A minibinder against an ASCH domain-containing protein

The starting design is a helical minibinder of 67 residues. It rests against an ASCH domain-containing protein from Paracoccaceae through its first helix, the following loop, and its third helix and tail. Every structure and outcome here is computed, and none has been confirmed by experiment.

Target: MMVAYSFQRQFIEPIQMGIRDPFADGAKLQTIRAHRKRHARAGEMLQLYCGMRTKNCMKIVPDQECEDVFNIRFEVAKSAIKDIYIGLSEPCFELPKINEFAQADGFADADAMRDFWLASHGEGLFEGVLIKWFPEEHVAARTARALAA

Starting binder: MSPADLLTDELHEELVEKFSDSFKFGKVSDAAKEEIAAWLKENGVDISPDDPLFEDILDAVQDEFMN

Computed backbone of the complex, before any changes:
């Protein structure tokens, strides 16, 4: 079964970079969405578009297998993205972990992620889903191998 | 699935721009859905808020505010 997601033009290159070099800063390997009637599940195929539901629809990369889907919540504040809770895992409070999270989401760092969420939504509490097309353990292992080479 | 022919690029952009405040954190109220449906009808897209295709339009618009 397939599920489609549309992305802003600014995320085209980060998503393509995730295929070419998932270890690059800002290589986008995941996305965050509000709750909706249909979200992907692990093992389903993800269709990643820009301009979905328009005549200028563009498929950004070949379809990706969904590795994981988690519930996620966090607070958007002027100071930072705060208190990231992912599924039943521990919150993501430490800055290096928040920067790694933001980079996997296609941002340069946690501050860039904060700026995006502030500009798009303002301050407040977000609840939704985190959809990943690279396993967390594979991302960490690939990063270690890339640095060792 | 190809893009629906219901929305031109211009109409999609207008919808995103006009209703941006209605999609805070990707949530849209039932009242906002009714407003969006009425606006679409005024612009030549006659679709009920209960139509599955309407939800597809809202999901595409939500995606414009998400990463």
């Amino acid at each position: 079964m397939m599920v489609a997601y549309s992305f802003q033009r600014q995320f085209i290159e980060p998503i393509q970079m995730g295929i070419r070099d998932p270890f690059a800063d800002g290589a986008k390997l995941q996305t965050i969405r509000a709750h909706r009637k249909r979200h992907a599940r692990a093992g389903e195929m993800l269709q990643l578009y820009c301009g979905m539901r328009t005549k200028n629809c563009m498929k950004i990369v070949p379809d990706q297998e969904c590795e994981d889907v988690f519930n996620i919540r966090f607070e958007v504040a002027k100071s930072a993205i705060k208190d990231i809770y992912i599924g039943l895992s521990e919150p993501c409070f430490e800055l290096p972990k928040i920067n790694e999270f933001a980079q996997a989401d296609g941002f340069a760092d946690a501050d860039a992620m904060r700026d995006f969420w502030l500009a798009s939504h303002g301050e407040g509490l977000f609840e939704g889903v985190l959809i990943k097309w690279f396993p967390e353990e594979h991302v960490a292992a690939r990063t270690a191998r890339a640095l060792a080479a | 699935m190809s893009p629906a022919d219901l929305l031109t690029d211009e109409l999609h952009e207008e919808l995103v721009e006009k209703f941006s405040d209605s999609f805070k954190f990707g949530k849209v109220s039932d009242a906002a859905k009714e407003e969006i449906a009425a606006w679409l009808k005024e612009n030549g897209v006659d679709i009920s808020p209960d139509d599955p295709l309407f939800e597809d339009i809202l999901d595409a618009v939500q995606d414009e505010f998400m990463n």

In the third helix, the binder's Asp63 forms salt bridges with target Arg33 and Arg36. Its Phe25 lies among target Val76, Trp117, His121 and Phe126, and its terminal Asn67 sits against target Phe11, Phe107 and Phe116. Below, substituted residues are always the binder's, and the partners they touch are the target's.

The first mutant combines p.Pro3Val, p.Asp9Glu and p.Gln62Pro. Pro3 grazes Arg53, Asp9 touches Thr54 and hydrogen-bonds to the Lys55 backbone, and Gln62 hydrogen-bonds to Ala34 and Arg36. Were the binder to take on all three, the predicted result would be a large loss of binding. No reliable pose emerges. Proline may distort the third helix, though its effect is not isolated.

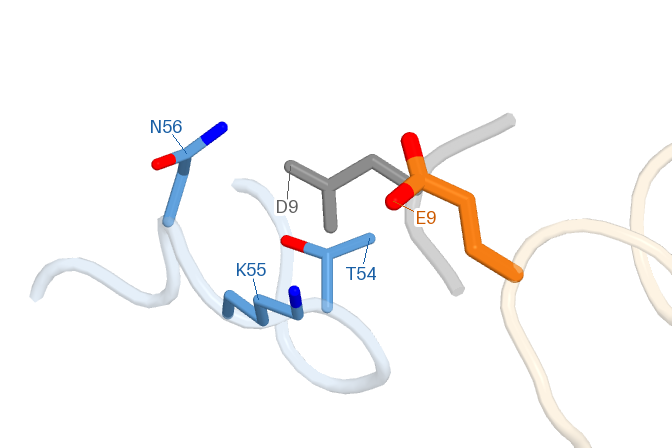
The p.Asp9Glu site beside target Thr54, Lys55 and Asn56, with the old side chain gray, the new one orange and target residues blue. Dashes in these pictures mark polar contacts in a single prediction; some don't hold up in repeat predictions, and the text doesn't count them.

Next come p.Asp9Pro and p.Phe25Leu, replacing the aspartate beside Thr54 and Lys55 and the ring among Val76, Trp117, His121 and Phe126. The binder bearing both is predicted to stick better than the start, and becomes the running best. Pro9 lies against Thr54 and Lys55. Leu25 keeps the backbone hydrogen bond to His121 but touches only His121 and Gly124, and binder Gln62 loses its hydrogen bonds. The lost contacts do not explain a gain, and either substitution could be responsible.

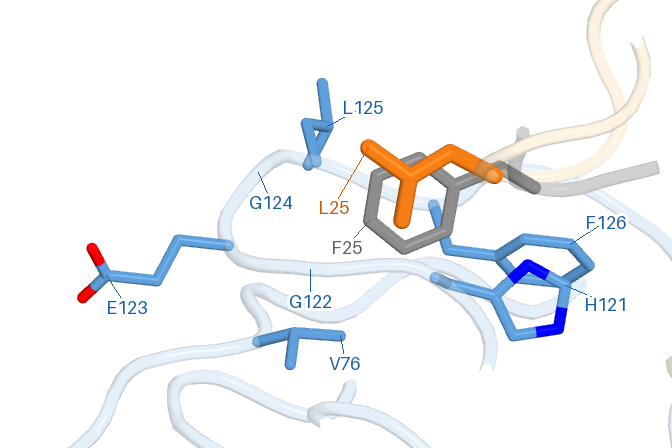
The p.Phe25Leu site with target Val76, His121, Gly124 and Phe126.

With p.Lys27Met and p.Asp59Gln, the residues replaced are a lysine brushing Leu125 and an aspartate resting on Arg36. Predicted binding worsens. Met27 finds no lasting partner, while Gln59 stays on Arg36. Removing a negative charge beside that arginine is a plausible cost.

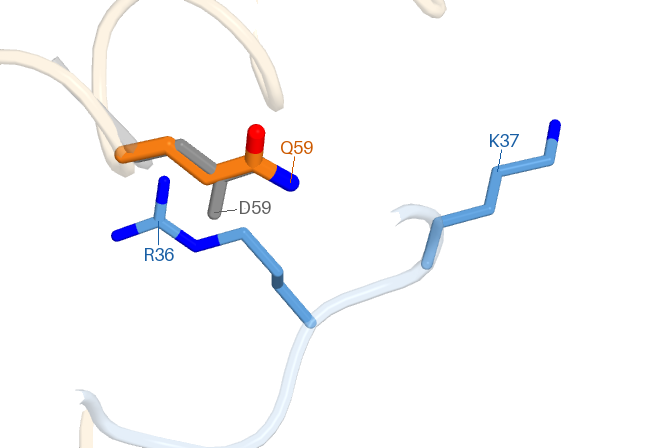
The p.Asp59Gln site with target Arg36 and Lys37.

Another mutant carries p.His12Val, p.Ser20Lys and p.Leu25Phe. His12 lies on Arg53, Ser20 has no steady partner, and Leu25 meets His121 and Gly124. Were the binder to adopt these, a loss of binding would be expected. Val12 keeps Arg53 and Lys20 stays free. Phe25 reaches widely, including Ile32, Trp117 and Phe126, while binder Lys24 leaves His121. The ring may shift the loop unfavorably, but the other substitutions could also contribute.

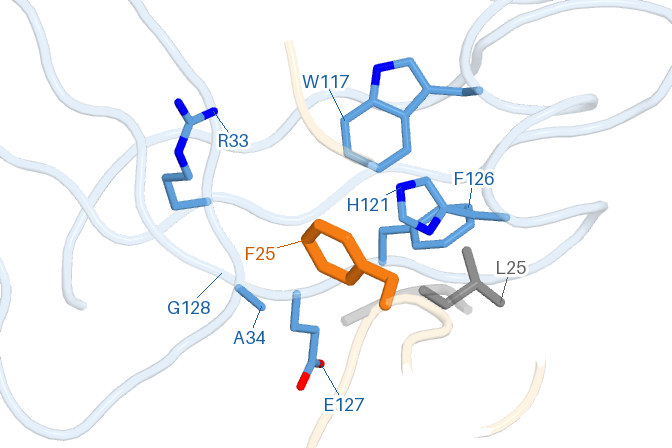
The p.Leu25Phe site with target Arg33, Trp117, His121 and Phe126.

The pair p.Gln62Glu and p.Glu64Asp alters the third helix, where Gln62 now only skims Ala34 and Arg36 and the Glu64 backbone hydrogen-bonds to Gln8. The binder bearing them is predicted to stick far worse than the running best, and cannot be placed with confidence. The earlier contacts offer little explanation, although aspartate is a poorer helix former than glutamate.

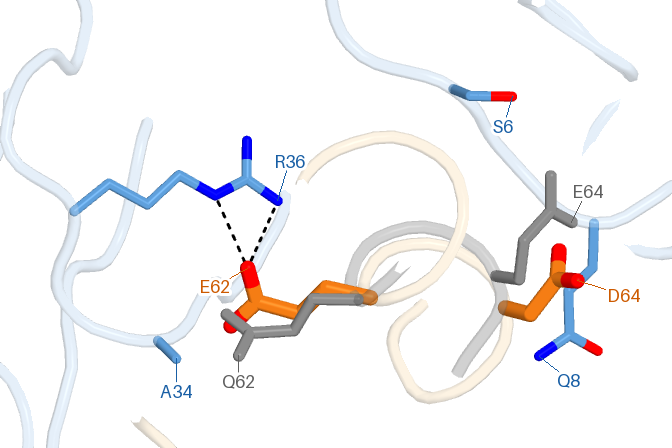
The p.Glu64Asp and p.Gln62Glu sites with target Ser6, Gln8, Ala34 and Arg36.

Then come p.His12Asp, p.Asp63Trp and p.Asn67Trp. His12 touches Arg53; Asp63 pairs with Arg33 and Arg36 and hydrogen-bonds to the Ser6 backbone; Asn67 sits among the phenylalanines, bonding to Lys28, Thr31 and Asp105. Predicted binding worsens sharply, leaving no dependable pose. Bulky indoles probably cannot replace these small polar side chains, though the blame cannot be divided.

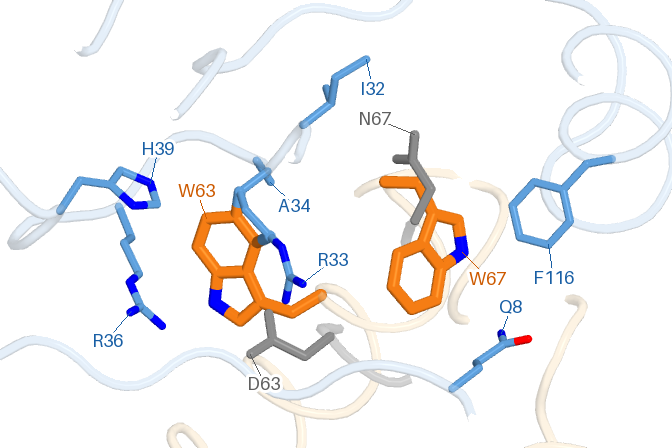
The p.Asn67Trp and p.Asp63Trp sites with target Gln8, Arg33, Arg36 and Phe116.

In the mutant with p.Asp59Lys and p.Met66Ile, the outgoing aspartate touches Arg36, while the methionine lies against Arg33, His121 and Phe126 and bonds to Gln8 through its backbone. Were the binder to take on both, the computed result would be a severe loss of binding. The placement becomes uncertain. Lysine may repel Arg36, and branched isoleucine may fit poorly where flexible methionine lay.

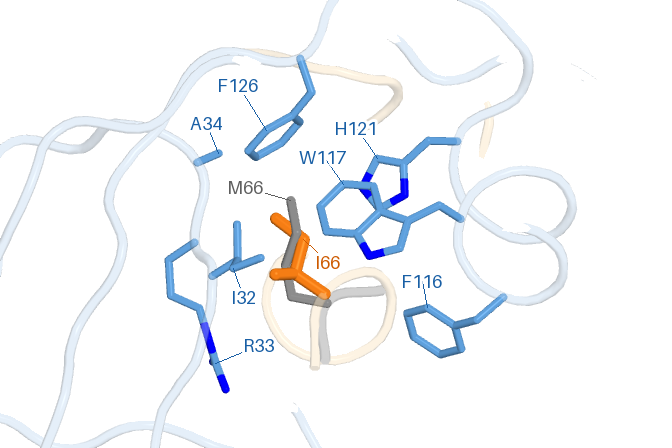
The p.Met66Ile site with target Arg33, Trp117, His121 and Phe126.

The single substitution p.Leu25Tyr replaces the leucine against His121 and Gly124. The binder bearing it is predicted to stick far worse than the running best. With no credible pose to inspect, the likely reading is that a large ring tipped with a hydroxyl is hard to accommodate here.

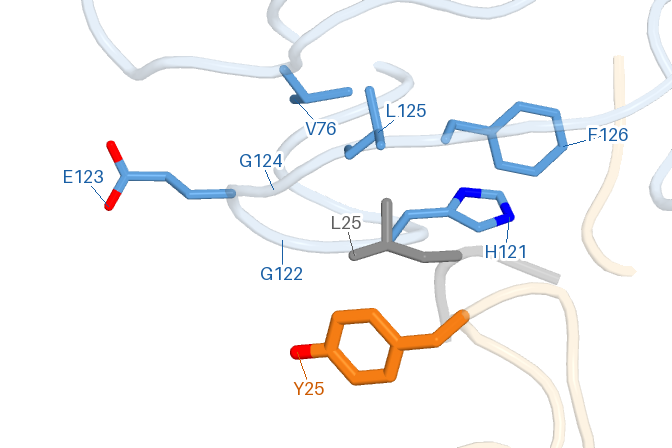
The p.Leu25Tyr site with target Val76, His121, Gly124 and Phe126.

Next are p.Pro9Phe and p.Glu55Lys. Pro9 rests on Thr54 and Lys55, and binder Glu55 just reaches Lys37. Predicted binding holds, and the running best stays. Phe9 extends its contact to Arg53, the new lysine has no steady partner, and binder Gln62 settles on Ala34. Both positions seem tolerant, unless their effects cancel.

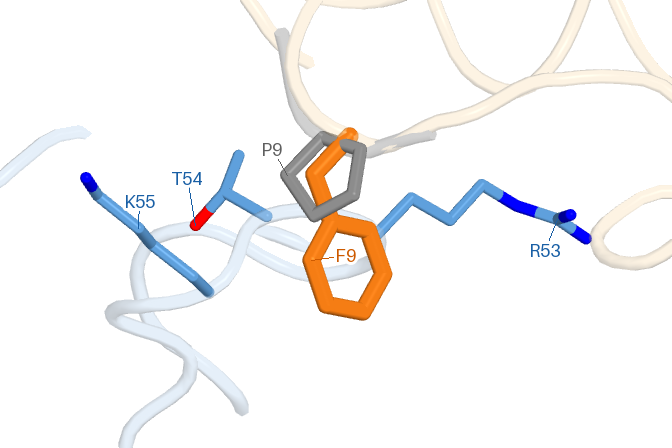
The p.Pro9Phe site with target Arg53, Thr54 and Lys55.

A further mutant joins p.Phe23His, p.Leu25His and p.Glu64Arg. Phe23 grazes His121, Leu25 sits against it and Gly124, and the Glu64 backbone bonds to Gln8. Were the binder to carry all three, a large loss of binding would be expected. No trustworthy complex forms in the prediction. Polar rings in place of hydrophobic residues, or added positive charge near the target's arginines, could be responsible.

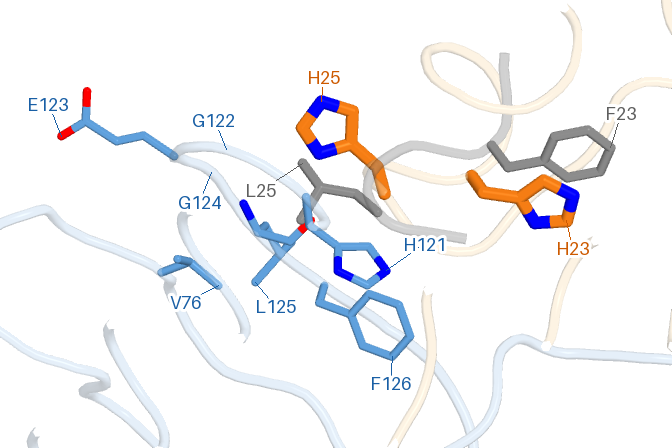
The p.Leu25His and p.Phe23His sites with target Val76, His121 and Phe126.

On its own, p.Ala60Asp changes a third-helix alanine that touches Arg53. The binder bearing it is predicted to stick better than the running best, and takes its place. Asp60 keeps the contact and adds a salt bridge to Arg53, while binder Pro3 loses touch with that arginine. Charge pairing is the likely reason for the gain.

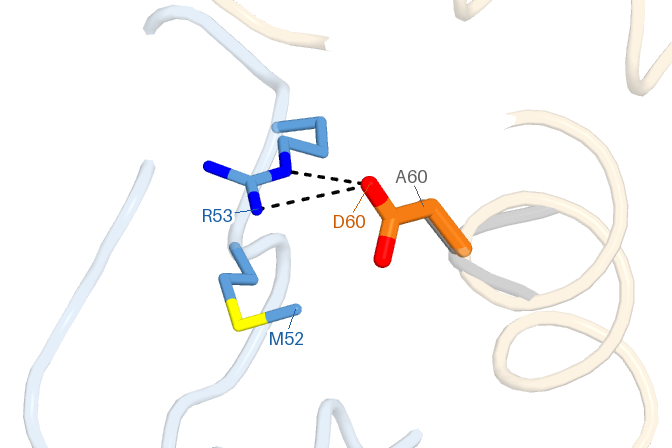
The p.Ala60Asp site with target Met52 and Arg53.

The substitutions p.Leu6Val, p.His12Phe and p.Glu14Ala arrive together. Of the old residues, only His12 has a steady partner, Arg53. Predicted binding improves, and all three are carried forward. Phe12 covers Arg53 and Thr54, while Val6 and Ala14 make no lasting contact. Binder Glu13 gains a hydrogen bond to the Lys55 backbone, and binder Glu64 gains one to Ser6. A phenyl ring suits an arginine's flat face, but no mutant tests it alone.

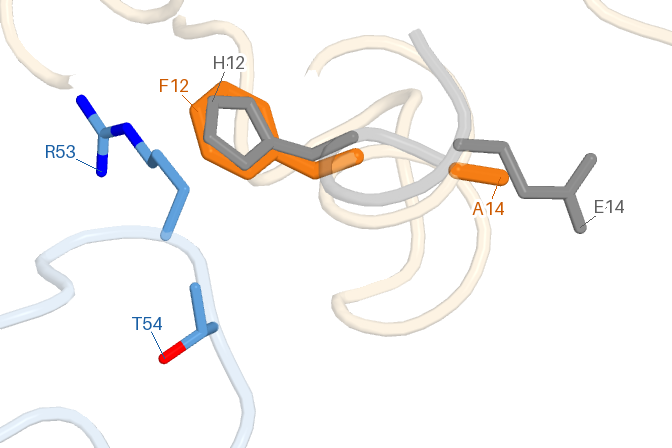
The p.His12Phe and p.Glu14Ala sites with target Arg53 and Thr54.

The pair p.Met1Gln and p.Asp50Ser changes loop residues with no steady target contact. Were the binder to take them on, predicted binding would be essentially unchanged, so neither is kept. The replacements also stay clear of the target, which probably explains it.

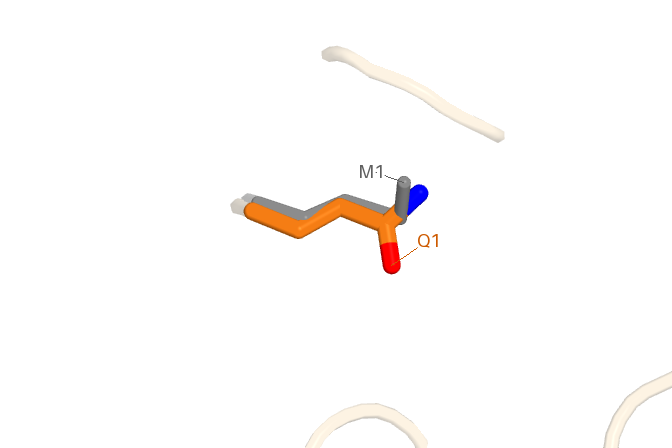
The p.Met1Gln site, with no target residue close enough to draw.

Now p.Leu25Tyr is paired with p.Asp59Glu, replacing the leucine on His121 and Gly124 and the aspartate on Arg36. The binder bearing both is predicted to stick far worse than the running best. Tyr25 touches only His121, without the backbone hydrogen bond, and Glu59 stays on Arg36. Binder Lys24 and Phe65 lose their contacts with His121, and Asp63 packs less against Arg33, although Asn67 gains a bond to the Ile32 backbone. Given its earlier effect alone, tyrosine is the likelier cause.

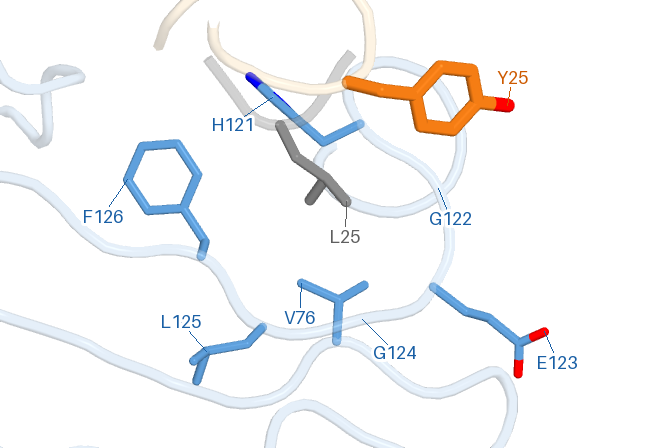
The p.Leu25Tyr site with target His121, Glu123, Gly124 and Phe126.

The lone substitution p.Asp63Leu removes the carboxylate that bridges Arg33 and Arg36, at the position bonded to the Ser6 backbone. Predicted binding worsens greatly, and no convincing pose remains. Leucine is similar in shape but uncharged and nonpolar, so the polar interactions appear to be what matters.

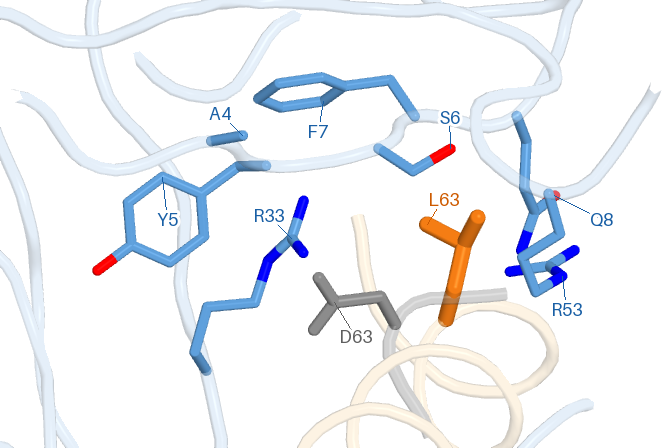
The p.Asp63Leu site with target Ser6, Gln8, Arg33 and Arg53.

With p.Ser20Arg, the residue replaced is a first-helix serine without a steady partner. Were the binder to take it on, no real change in binding would be expected, and it is not kept. Arg20 likewise makes no lasting contact, so the position probably lies outside the interface.

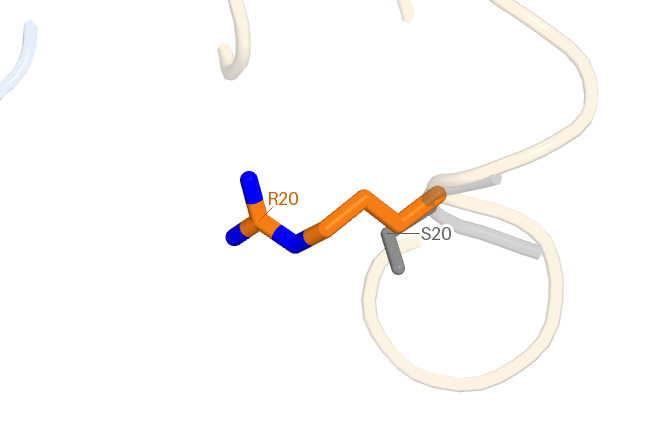
The p.Ser20Arg site, with no target residue close enough to draw.

The best design overall carries p.Leu6Val, p.Asp9Pro, p.His12Phe, p.Glu14Ala, p.Phe25Leu and p.Ala60Asp. Its interface is modelled with confidence, and it is predicted to bind far better than the start.

Final binder: MSPADVLTPELFEALVEKFSDSFKLGKVSDAAKEEIAAWLKENGVDISPDDPLFEDILDDVQDEFMN

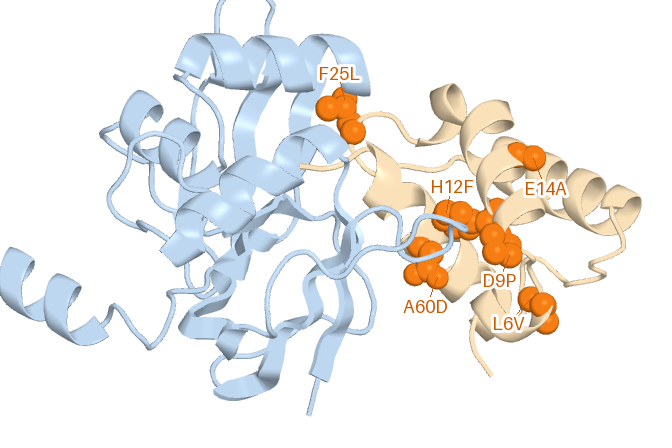
The final complex, with the target pale blue, the binder pale orange and side chains that differ from the start as orange spheres.

The predictions favor a binder that meets this target's arginines with acidic side chains: Asp63 for target Arg33 and Arg36, and Asp60 for target Arg53. These have the clearest support, since each was tested alone. Binder Asp59 beside target Arg36 also seems worth keeping, though it was only changed in combination. Along the target's loop from Arg53 to Lys55, the favored arrangement is nonpolar packing from binder Pro9 and Phe12, with a salt bridge from Glu10 and a hydrogen bond from Glu13.

Against target His121 and Gly124, the predictions prefer a modest aliphatic leucine at binder position 25 to the rings tried, especially tyrosine. They also favor preserving binder residues 64 to 67, with their backbone hydrogen bonds, flexible Met66 and small polar Asn67. The things to avoid are a hydrophobic residue at position 63 and, less certainly, proline within the third helix, bulk at the tail's tip or positive charge facing the arginines. Binder positions 1, 20 and 50 appear to matter little.